A leucine in a surface loop of the 2'-5' RNA ligase from Frankia is the most distinctive residue of the site considered here, with side chains from several helices of a 65-residue minibinder gathered around it. All structures, and every gain, loss or tie described below, are computed rather than measured.

Target sequence: MKDSVRSIGVAIGIPEPFRTELRDWRRRLGDPNAALIVPHVTLLGPTEVASSELPLIEEHLAEVAAGHEAFVIHLRGSGTFRPLSPVVFVTLAMGTSCCELLEKAVRSGPLDRPTRFSYHPHVTVAHELDEAALDRAFDLLAEYRAQFEVTGFELYERGDDCAWRQLRHFPFAGGGGRTRWQDDELR

Starting binder: SDRYLELYREMMEALRNGDLDEFRRIYYRMFKYYGRSGVSRSLARMIETMTVEEVKEFIKNLRWF

The two are predicted to dock like this:
């Protein structure tokens, strides 16, 4: 149905073992979102789109991914958007510029938005918890460290059960894309 | 009740009413207690030059899943 509305998001997934580590932290801190979404670096937050727009959006995201190369993220320590937003997160010590370029590219074309706003790449571990829980998150994650390669990003959709599930992975050029052998199998 | 969330709701109410002066007053009062990172300082600098509608849209874009 062309008019059906879907809620999507675009994000860089966190690989294992850090994915499980960060999800476990979010759960222990009491954030119920630990059960609804995996750890990630957001490129585009929850956005309502018509079902008929999805093919064009997926083409756009594939084109964006094809124009980018693999890069490394270092996660190091904690930050907070308080008081503007009740969020505690793990900060990026490396990879911020690459995330900024990627976010800008994702938010072009069919996903175009005003570009006045600063993008702050991060990995949320606590959202809308009470003051003591947010303080605890900030202190406990201050020593968190992770390093991993980013080879693409993912399109997510919010399901009827409120959980976010990956619809599609978009590999970067040369970093994690399909091989020629794999393309031959699509026939 | 949670002091942060009470002040946060008051701050967001000021923004909904288009009262940017009251929004900023509450924000900077809260910043003293909760602005524990350089990101918080960077955000404070950014909102100094924004209109009410720009602040609303910026906060919307900070909402992450």
């Amino acid at each position: 149905m062309k008019d059906s509305v879907r809620s999507i998001g675009v994000a860089i997934g966190i690989p294992e073992p850090f994915r499980t580590e960060l999800r476990d932290w979010r759960r222990r801190l009491g954030d119920p979102n630990a059960a609804l979404i995996v750890p990630h670096v957001t490129l585009l937050g929850p956005t309502e789109v018509a079902s008929s727009e999805l093919p064009l959006i997926e083409e756009h995201l594939a084109e964006v991914a094809a124009g980018h190369e693999a890069f490394v993220i270092h996660l190091r320590g904690s930050g907070t958007f308080r008081p503007l937003s009740p969020v505690v997160f793990v900060t990026l010590a490396m990879g911020t510029s690459c995330c900024e370029l990627l976010e800008k590219a994702v938010r072009s074309g069919p996903l175009d938005r005003p570009t006045r706003f600063s993008y702050h790449p991060h990995v949320t571990v606590a959202h809308e918890l009470d003051e003591a829980a947010l303080d605890r998150a900030f202190d406990l994650l201050a020593e968190y460290r992770a390093q991993f390669e980013v080879t693409g990003f993912e399109l997510y959709e919010r399901g009827d059960d409120c959980a976010w599930r990956q619809l599609r992975h978009f590999p970067f050029a040369g970093g994690g894309g399909r091989t020629r052998w794999q393309d031959d199998e699509l026939r | 009740s949670d002091r942060y969330l009470e002040l946060y709701r008051e701050m967001m109410e000021a923004l909904r009413n288009g009262d940017l002066d009251e929004f900023r007053r509450i924000y900077y009062r809260m910043f003293k207690y909760y602005g524990r990172s350089g990101v918080s300082r960077s955000l404070a600098r950014m909102i100094e030059t924004m209109t009410v509608e720009e602040v609303k849209e910026f906060i919307k874009n900070l909402r992450w899943f």

That leucine is L84. In the starting model, its loop meets all four binder helices, target F117 lies against helix 4, and the binder's tail reaches toward target H40 and W164. Each trial mutates the working design, the best so far, and is compared with it.

In silico, the affinity of the R36K/N61Y variant of trial 1 is on par with that of the starting design. In the loop after binder helix 2, lysine keeps arginine's salt bridge to target D135 and its contact with F138, loses the bridge to D139, and still holds a positive charge near R82. Y61, in helix 4, only grazes target R107. Neither mutation is kept.

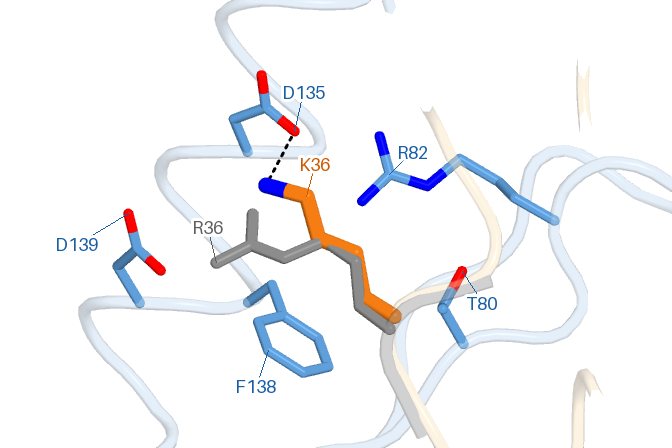
R36K beside target R82, D135, F138 and D139, with the old side chain gray, the new one orange and target residues blue. Only one of the repeated predictions is pictured each time, with dashes for its possible hydrogen bonds; only those that persist from model to model count as bonds in the text.

In trial 2, the Y27F/V39A change is predicted to be neutral for binding. F27, in helix 2, rests against target P83 and L84 as tyrosine does, suggesting that the ring matters more than the hydroxyl. The smaller A39, in helix 3, retains target F81 but no longer reaches F89. The pair is not adopted.

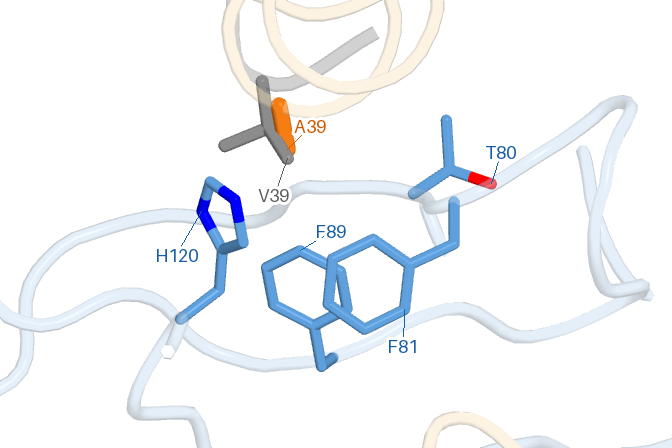
V39A with target F81, F89 and H120.

Introduced in trial 3, M46E/R63N is a predicted improvement for binding. Methionine in helix 3 merely leans on target S118, whereas glutamate touches F117 and hydrogen-bonds to H120 and to the side chain and backbone of S118. In the tail, R63 has no stable partner, but N63 hydrogen-bonds to target S85 and contacts H127. Either set of polar contacts could account for the gain, and both mutations enter the working design.

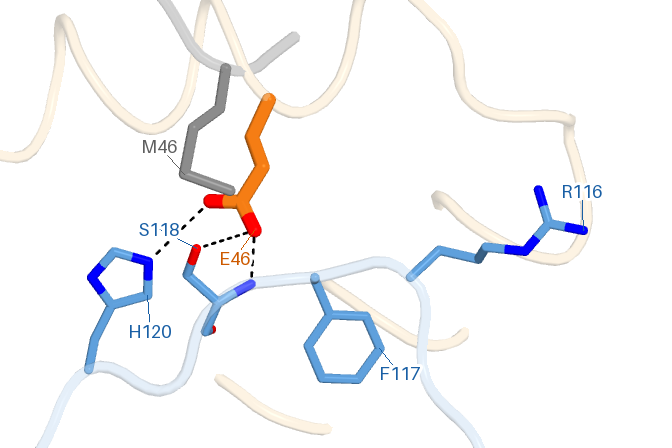
M46E with target F117, S118 and H120.

For L5E/N61M, in trial 4, computed affinity matches that of the working design. In helix 1, leucine's contact with target D130 gives way to a glutamate that only brushes E131, and binder Y4 loses its hydrogen bond to the P83 backbone. M61 lies against target F117 as asparagine does here. Neither is retained.

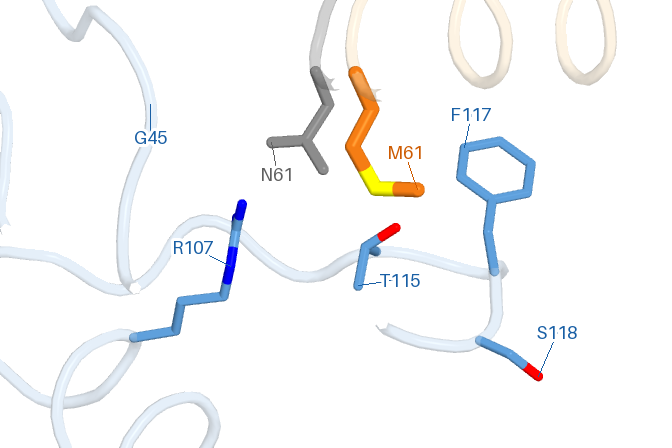
N61M near target R107 and F117.

The Y8R/F65P change of trial 5 is also modelled as neutral. In helix 1, R8 trades tyrosine's packing against target P86 for a hydrogen bond to the L84 backbone. The terminal proline gives up target I37, H40, P46 and W164, but touches N33 and forms a backbone hydrogen bond to R26. Gains and losses may cancel, and the working design stands.

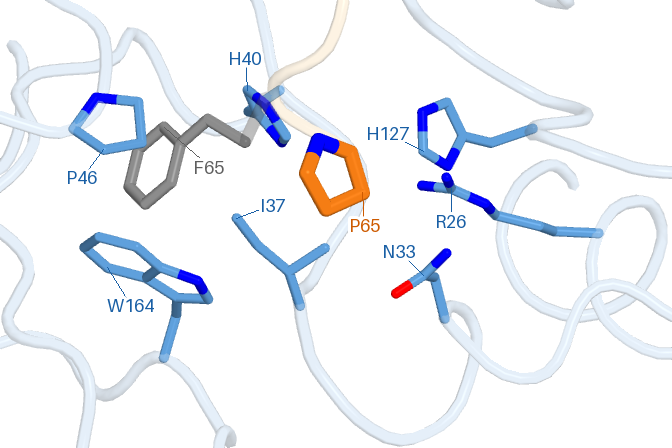
F65P among target R26, N33, I37, H40 and W164.

Introduced alone in trial 6, R36L improves predicted binding. Leucine gives up the salt bridges to target D135 and D139, but nestles against T80 and F138 and removes a positive charge from beside R82. Since lysine brings no evident benefit in trial 1, this spot seems to prefer a nonpolar side chain to a cation. Binder N63 also exchanges target S85 for contact with V87 and hydrogen bonds to H122 and T124. R36L is carried forward.

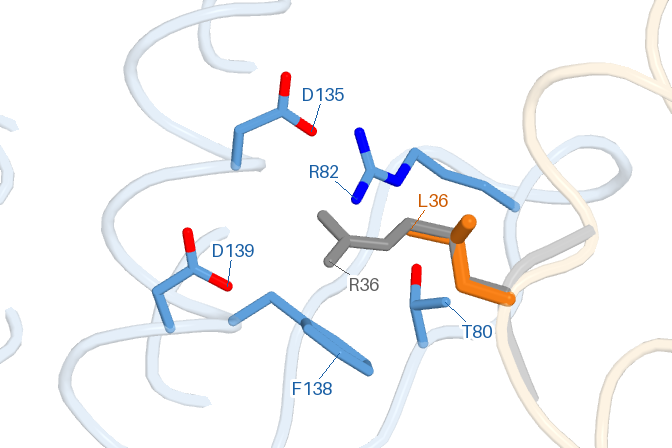
R36L with target T80, R82, D135, F138 and D139.

In silico, the S40Q/E46F variant of trial 7 falls far below the working design in affinity. Q40, in helix 3, preserves serine's hydrogen bonds to the backbone of target T80 and R82. F46 still touches target S118 but cannot hydrogen-bond to it or to H120. That loss is the likelier cause, although the larger glutamine may contribute. Both are discarded.

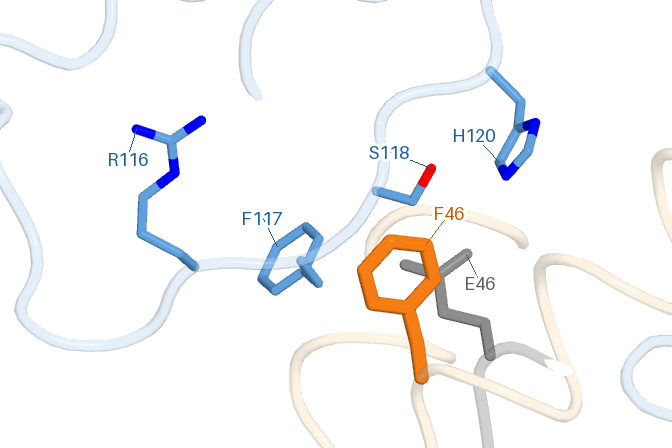
E46F with target F117, S118 and H120.

In trial 8, the E10Q/N61Y change is predicted to hurt binding. Position 10, in helix 1, has no lasting target contact in either form. Y61 now reaches target F117 and Y119 and hydrogen-bonds to the H120 backbone, while binder N63 loses V87 and H122. New contacts at 61 may come at the tail's expense, and the pair is dropped.

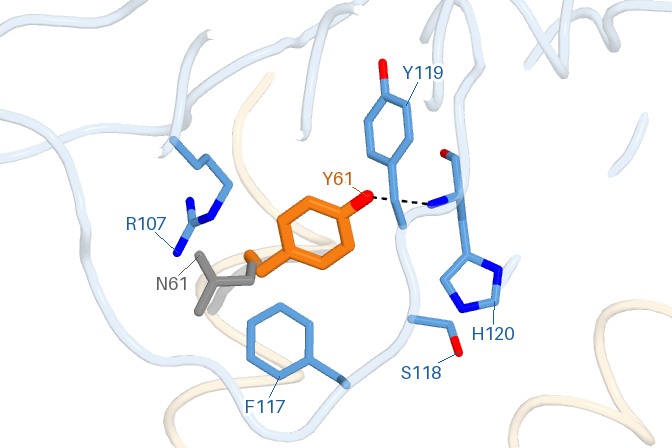
N61Y with target F117, Y119 and H120.

Introduced in trial 9, Y34F/F65Q is a large predicted setback. Without its hydroxyl, residue 34 in helix 2 still touches target E131 but cannot hydrogen-bond to it. Q65 replaces nonpolar contacts to target I37 and W164 with a hydrogen bond to N33, and binder N63 leaves V87, H122 and T124. Either mutation could be responsible, and neither is kept.

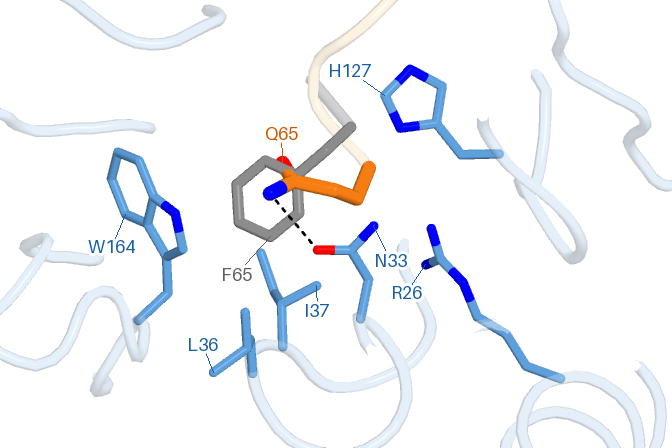
F65Q with target R26, N33, I37 and W164.

With E54R/W64S, in trial 10, computed affinity declines relative to the working design. Charge reversal in helix 4 removes the salt bridge to target R116, although R54 hydrogen-bonds to that residue's backbone. In the tail, tryptophan's contact with target P46 is lost, and the small serine scarcely reaches T42. Both losses plausibly matter, and the variant is set aside.

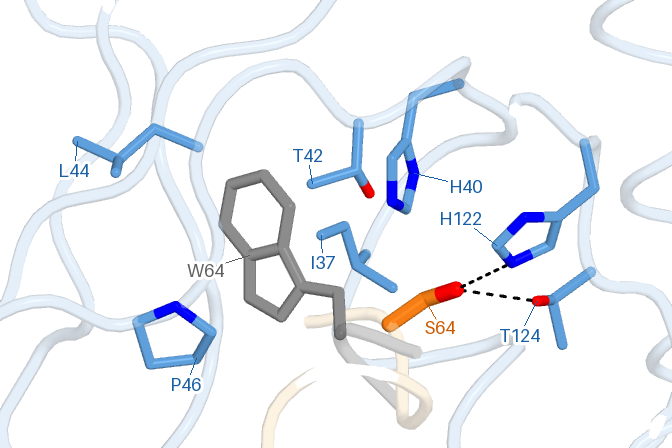
W64S near target H40, T42 and P46.

The L62F/F65H change of trial 11 weakens modelled binding. F62, in helix 4, keeps leucine's contacts with target F81 and L84 and adds H120. H65 leaves target I37 and W164 for N33 and H127, and binder N63 again loses V87, H122 and T124. The shared features with trial 9 suggest that a polar terminal side chain suits this site poorly, though the added bulk at 62 may also count. Neither is adopted.

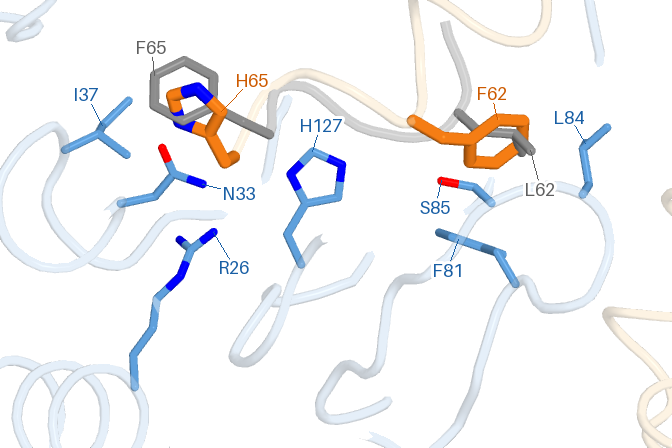
L62F and F65H with target N33, I37, F81, L84 and H127.

Introduced in trial 12, I26V/N61Y is a setback for predicted binding. Residue 26, in helix 2, makes no persistent target contact before or after. Y61 again engages target F117 and the H120 backbone, and binder N63 again loses V87. Tyrosine may be unfavorable when it reaches this far; in trial 1, on an earlier design, it makes neither contact and the variant ties. The pair is dropped.

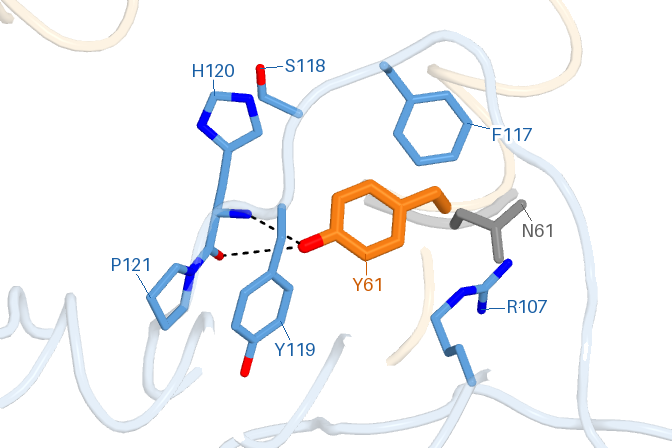
N61Y with target R107, F117 and H120.

In silico, the N61L/L62M variant of trial 13 has much lower affinity than the working design. L61 gains target F117, but M62 shifts from L84 to S85 while keeping F81, and binder N63 loses V87, H122 and T124. Branched leucine may fit between F81 and L84 better than flexible methionine, though the mutations are not tested separately. Neither is retained.

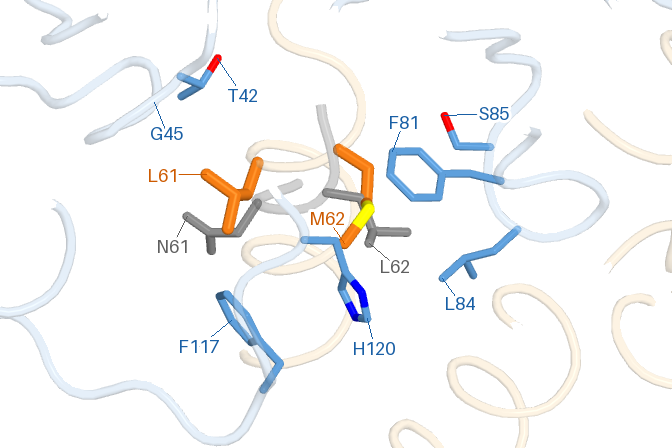
N61L and L62M with target F81, L84, S85 and F117.

In trial 14, the Y27M/F58V change is predicted to hurt binding sharply. M27 keeps target L84 but loses P83, while V58, in helix 4, keeps F117 but loses L84. Binder L62 also parts from L84. Removing both aromatic rings probably leaves this nonpolar loop poorly enclosed, and the working design is unchanged.

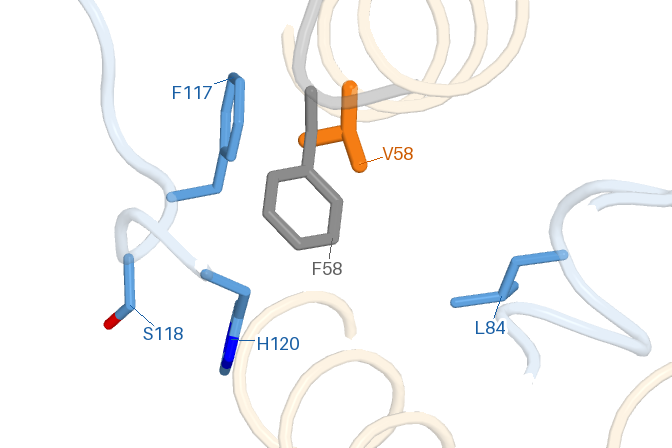
F58V with target L84 and F117.

Introduced in trial 15, S37N/L43D is a major setback for modelled binding. In the loop before helix 3, N37 lacks serine's hydrogen bond to the target T80 backbone, and binder S40 loses its bond to R82. D43, in helix 3, hydrogen-bonds to target H120 but abandons F81 and L84. A carboxylate beside such nonpolar residues is probably costly to bury. Both are discarded.

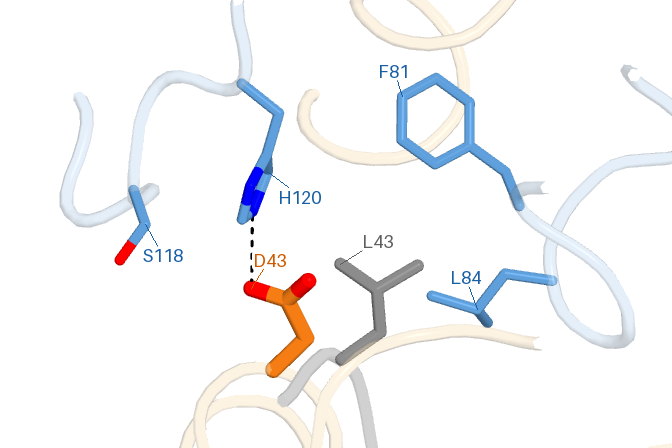
L43D with target F81, L84 and H120.

For E57V/F65I, in trial 16, computed affinity improves over the working design. V57, in helix 4, meets target F117 as glutamate does, but with an uncharged side chain. I65 keeps the backbone hydrogen bond to target R26 and the contact with I37, exchanging W164 for N33 and L36. Binder M11 also reaches L84. Either nonpolar match may supply the gain, and both mutations are carried forward.

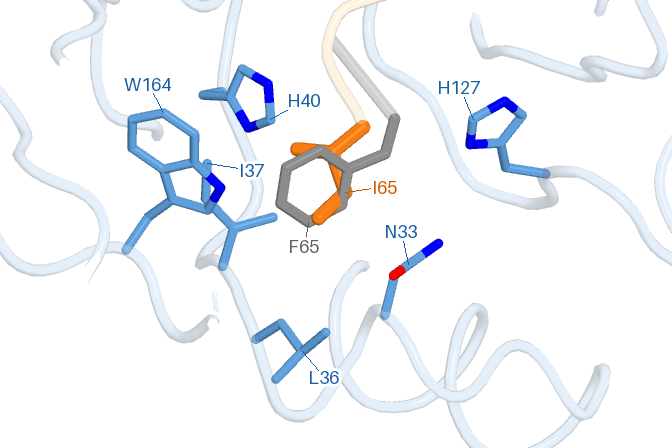
F65I with target N33, L36, I37 and W164.

The F58L/I59V change of trial 17 greatly weakens predicted binding. In helix 4, L58 keeps target F117 and adds L84, and V59 keeps L84, so the direct contacts do not explain the result. Binder L43 loses F81 and H120, hinting that the smaller side chains disturb neighboring packing. Neither is kept.

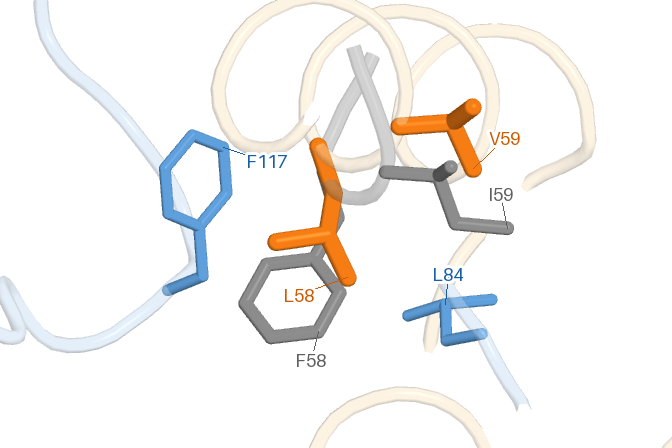
F58L and I59V with target L84 and F117.

Introduced in trial 18, L5W/I65Q is a predicted setback. W5 reaches target P86, E128 and the L129 backbone, where leucine makes only glancing contact with L129 and D130. Q65, however, loses the bond to target R26 and the packing against N33, L36 and I37, and binder E46 loses its bond to H120. The polar terminus is again a plausible cause, and the variant is not adopted.

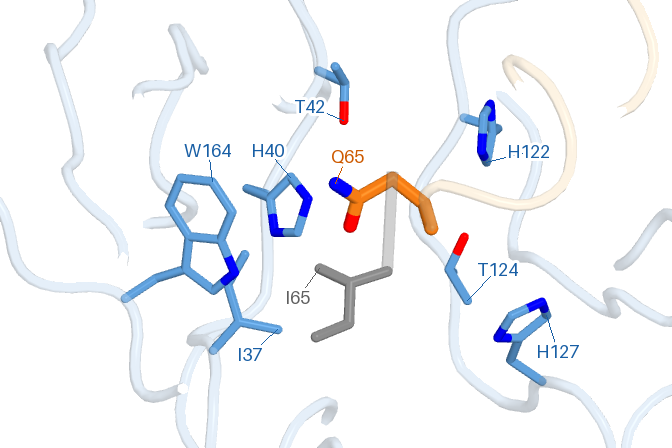
I65Q near target I37, H40, T42 and H127.

The best design overall is that of trial 16, which carries R36L/M46E/E57V/R63N/F65I. Its modelled interface is confident, and its predicted binding is far better than that of the starting design.

Final binder: SDRYLELYREMMEALRNGDLDEFRRIYYRMFKYYGLSGVSRSLAREIETMTVEEVKVFIKNLNWI

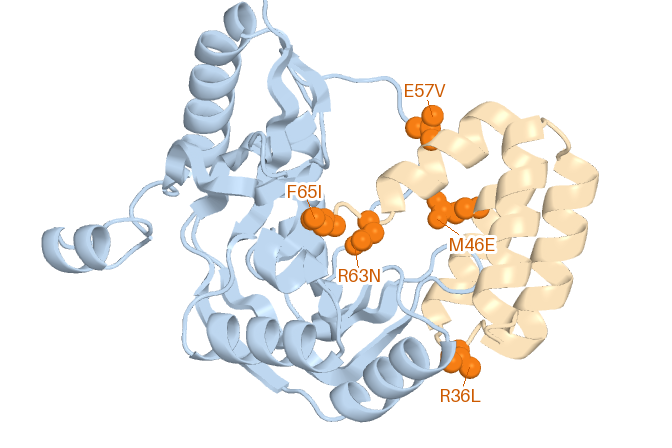
The final complex, with the target pale blue, the binder pale orange and side chains that differ from the start as orange spheres.

The predictions favor a binder that encloses target F81, P83 and L84 in nonpolar side chains, with a ring at binder position 27, leucines at 43 and 62 and isoleucine at 59. They also favor F58 and V57 against target F117, leucine at 36 against F138, a bulky W64 near P46, and isoleucine at 65 against L36 and I37. Around these, the preferred polar groups have specific partners: binder S37 and S40 with the backbone of target T80 and R82, Y34 with E131, E46 with S118 and H120, and N63 with H122 and T124.

The models argue against a cation at 36, a carboxylate at 43, an aromatic ring at 46, smaller residues at 58 or 64 and polar side chains at 65, and show no benefit from enlarging 61. Only R36L is tested alone, so the other preferences are inferred from paired mutations.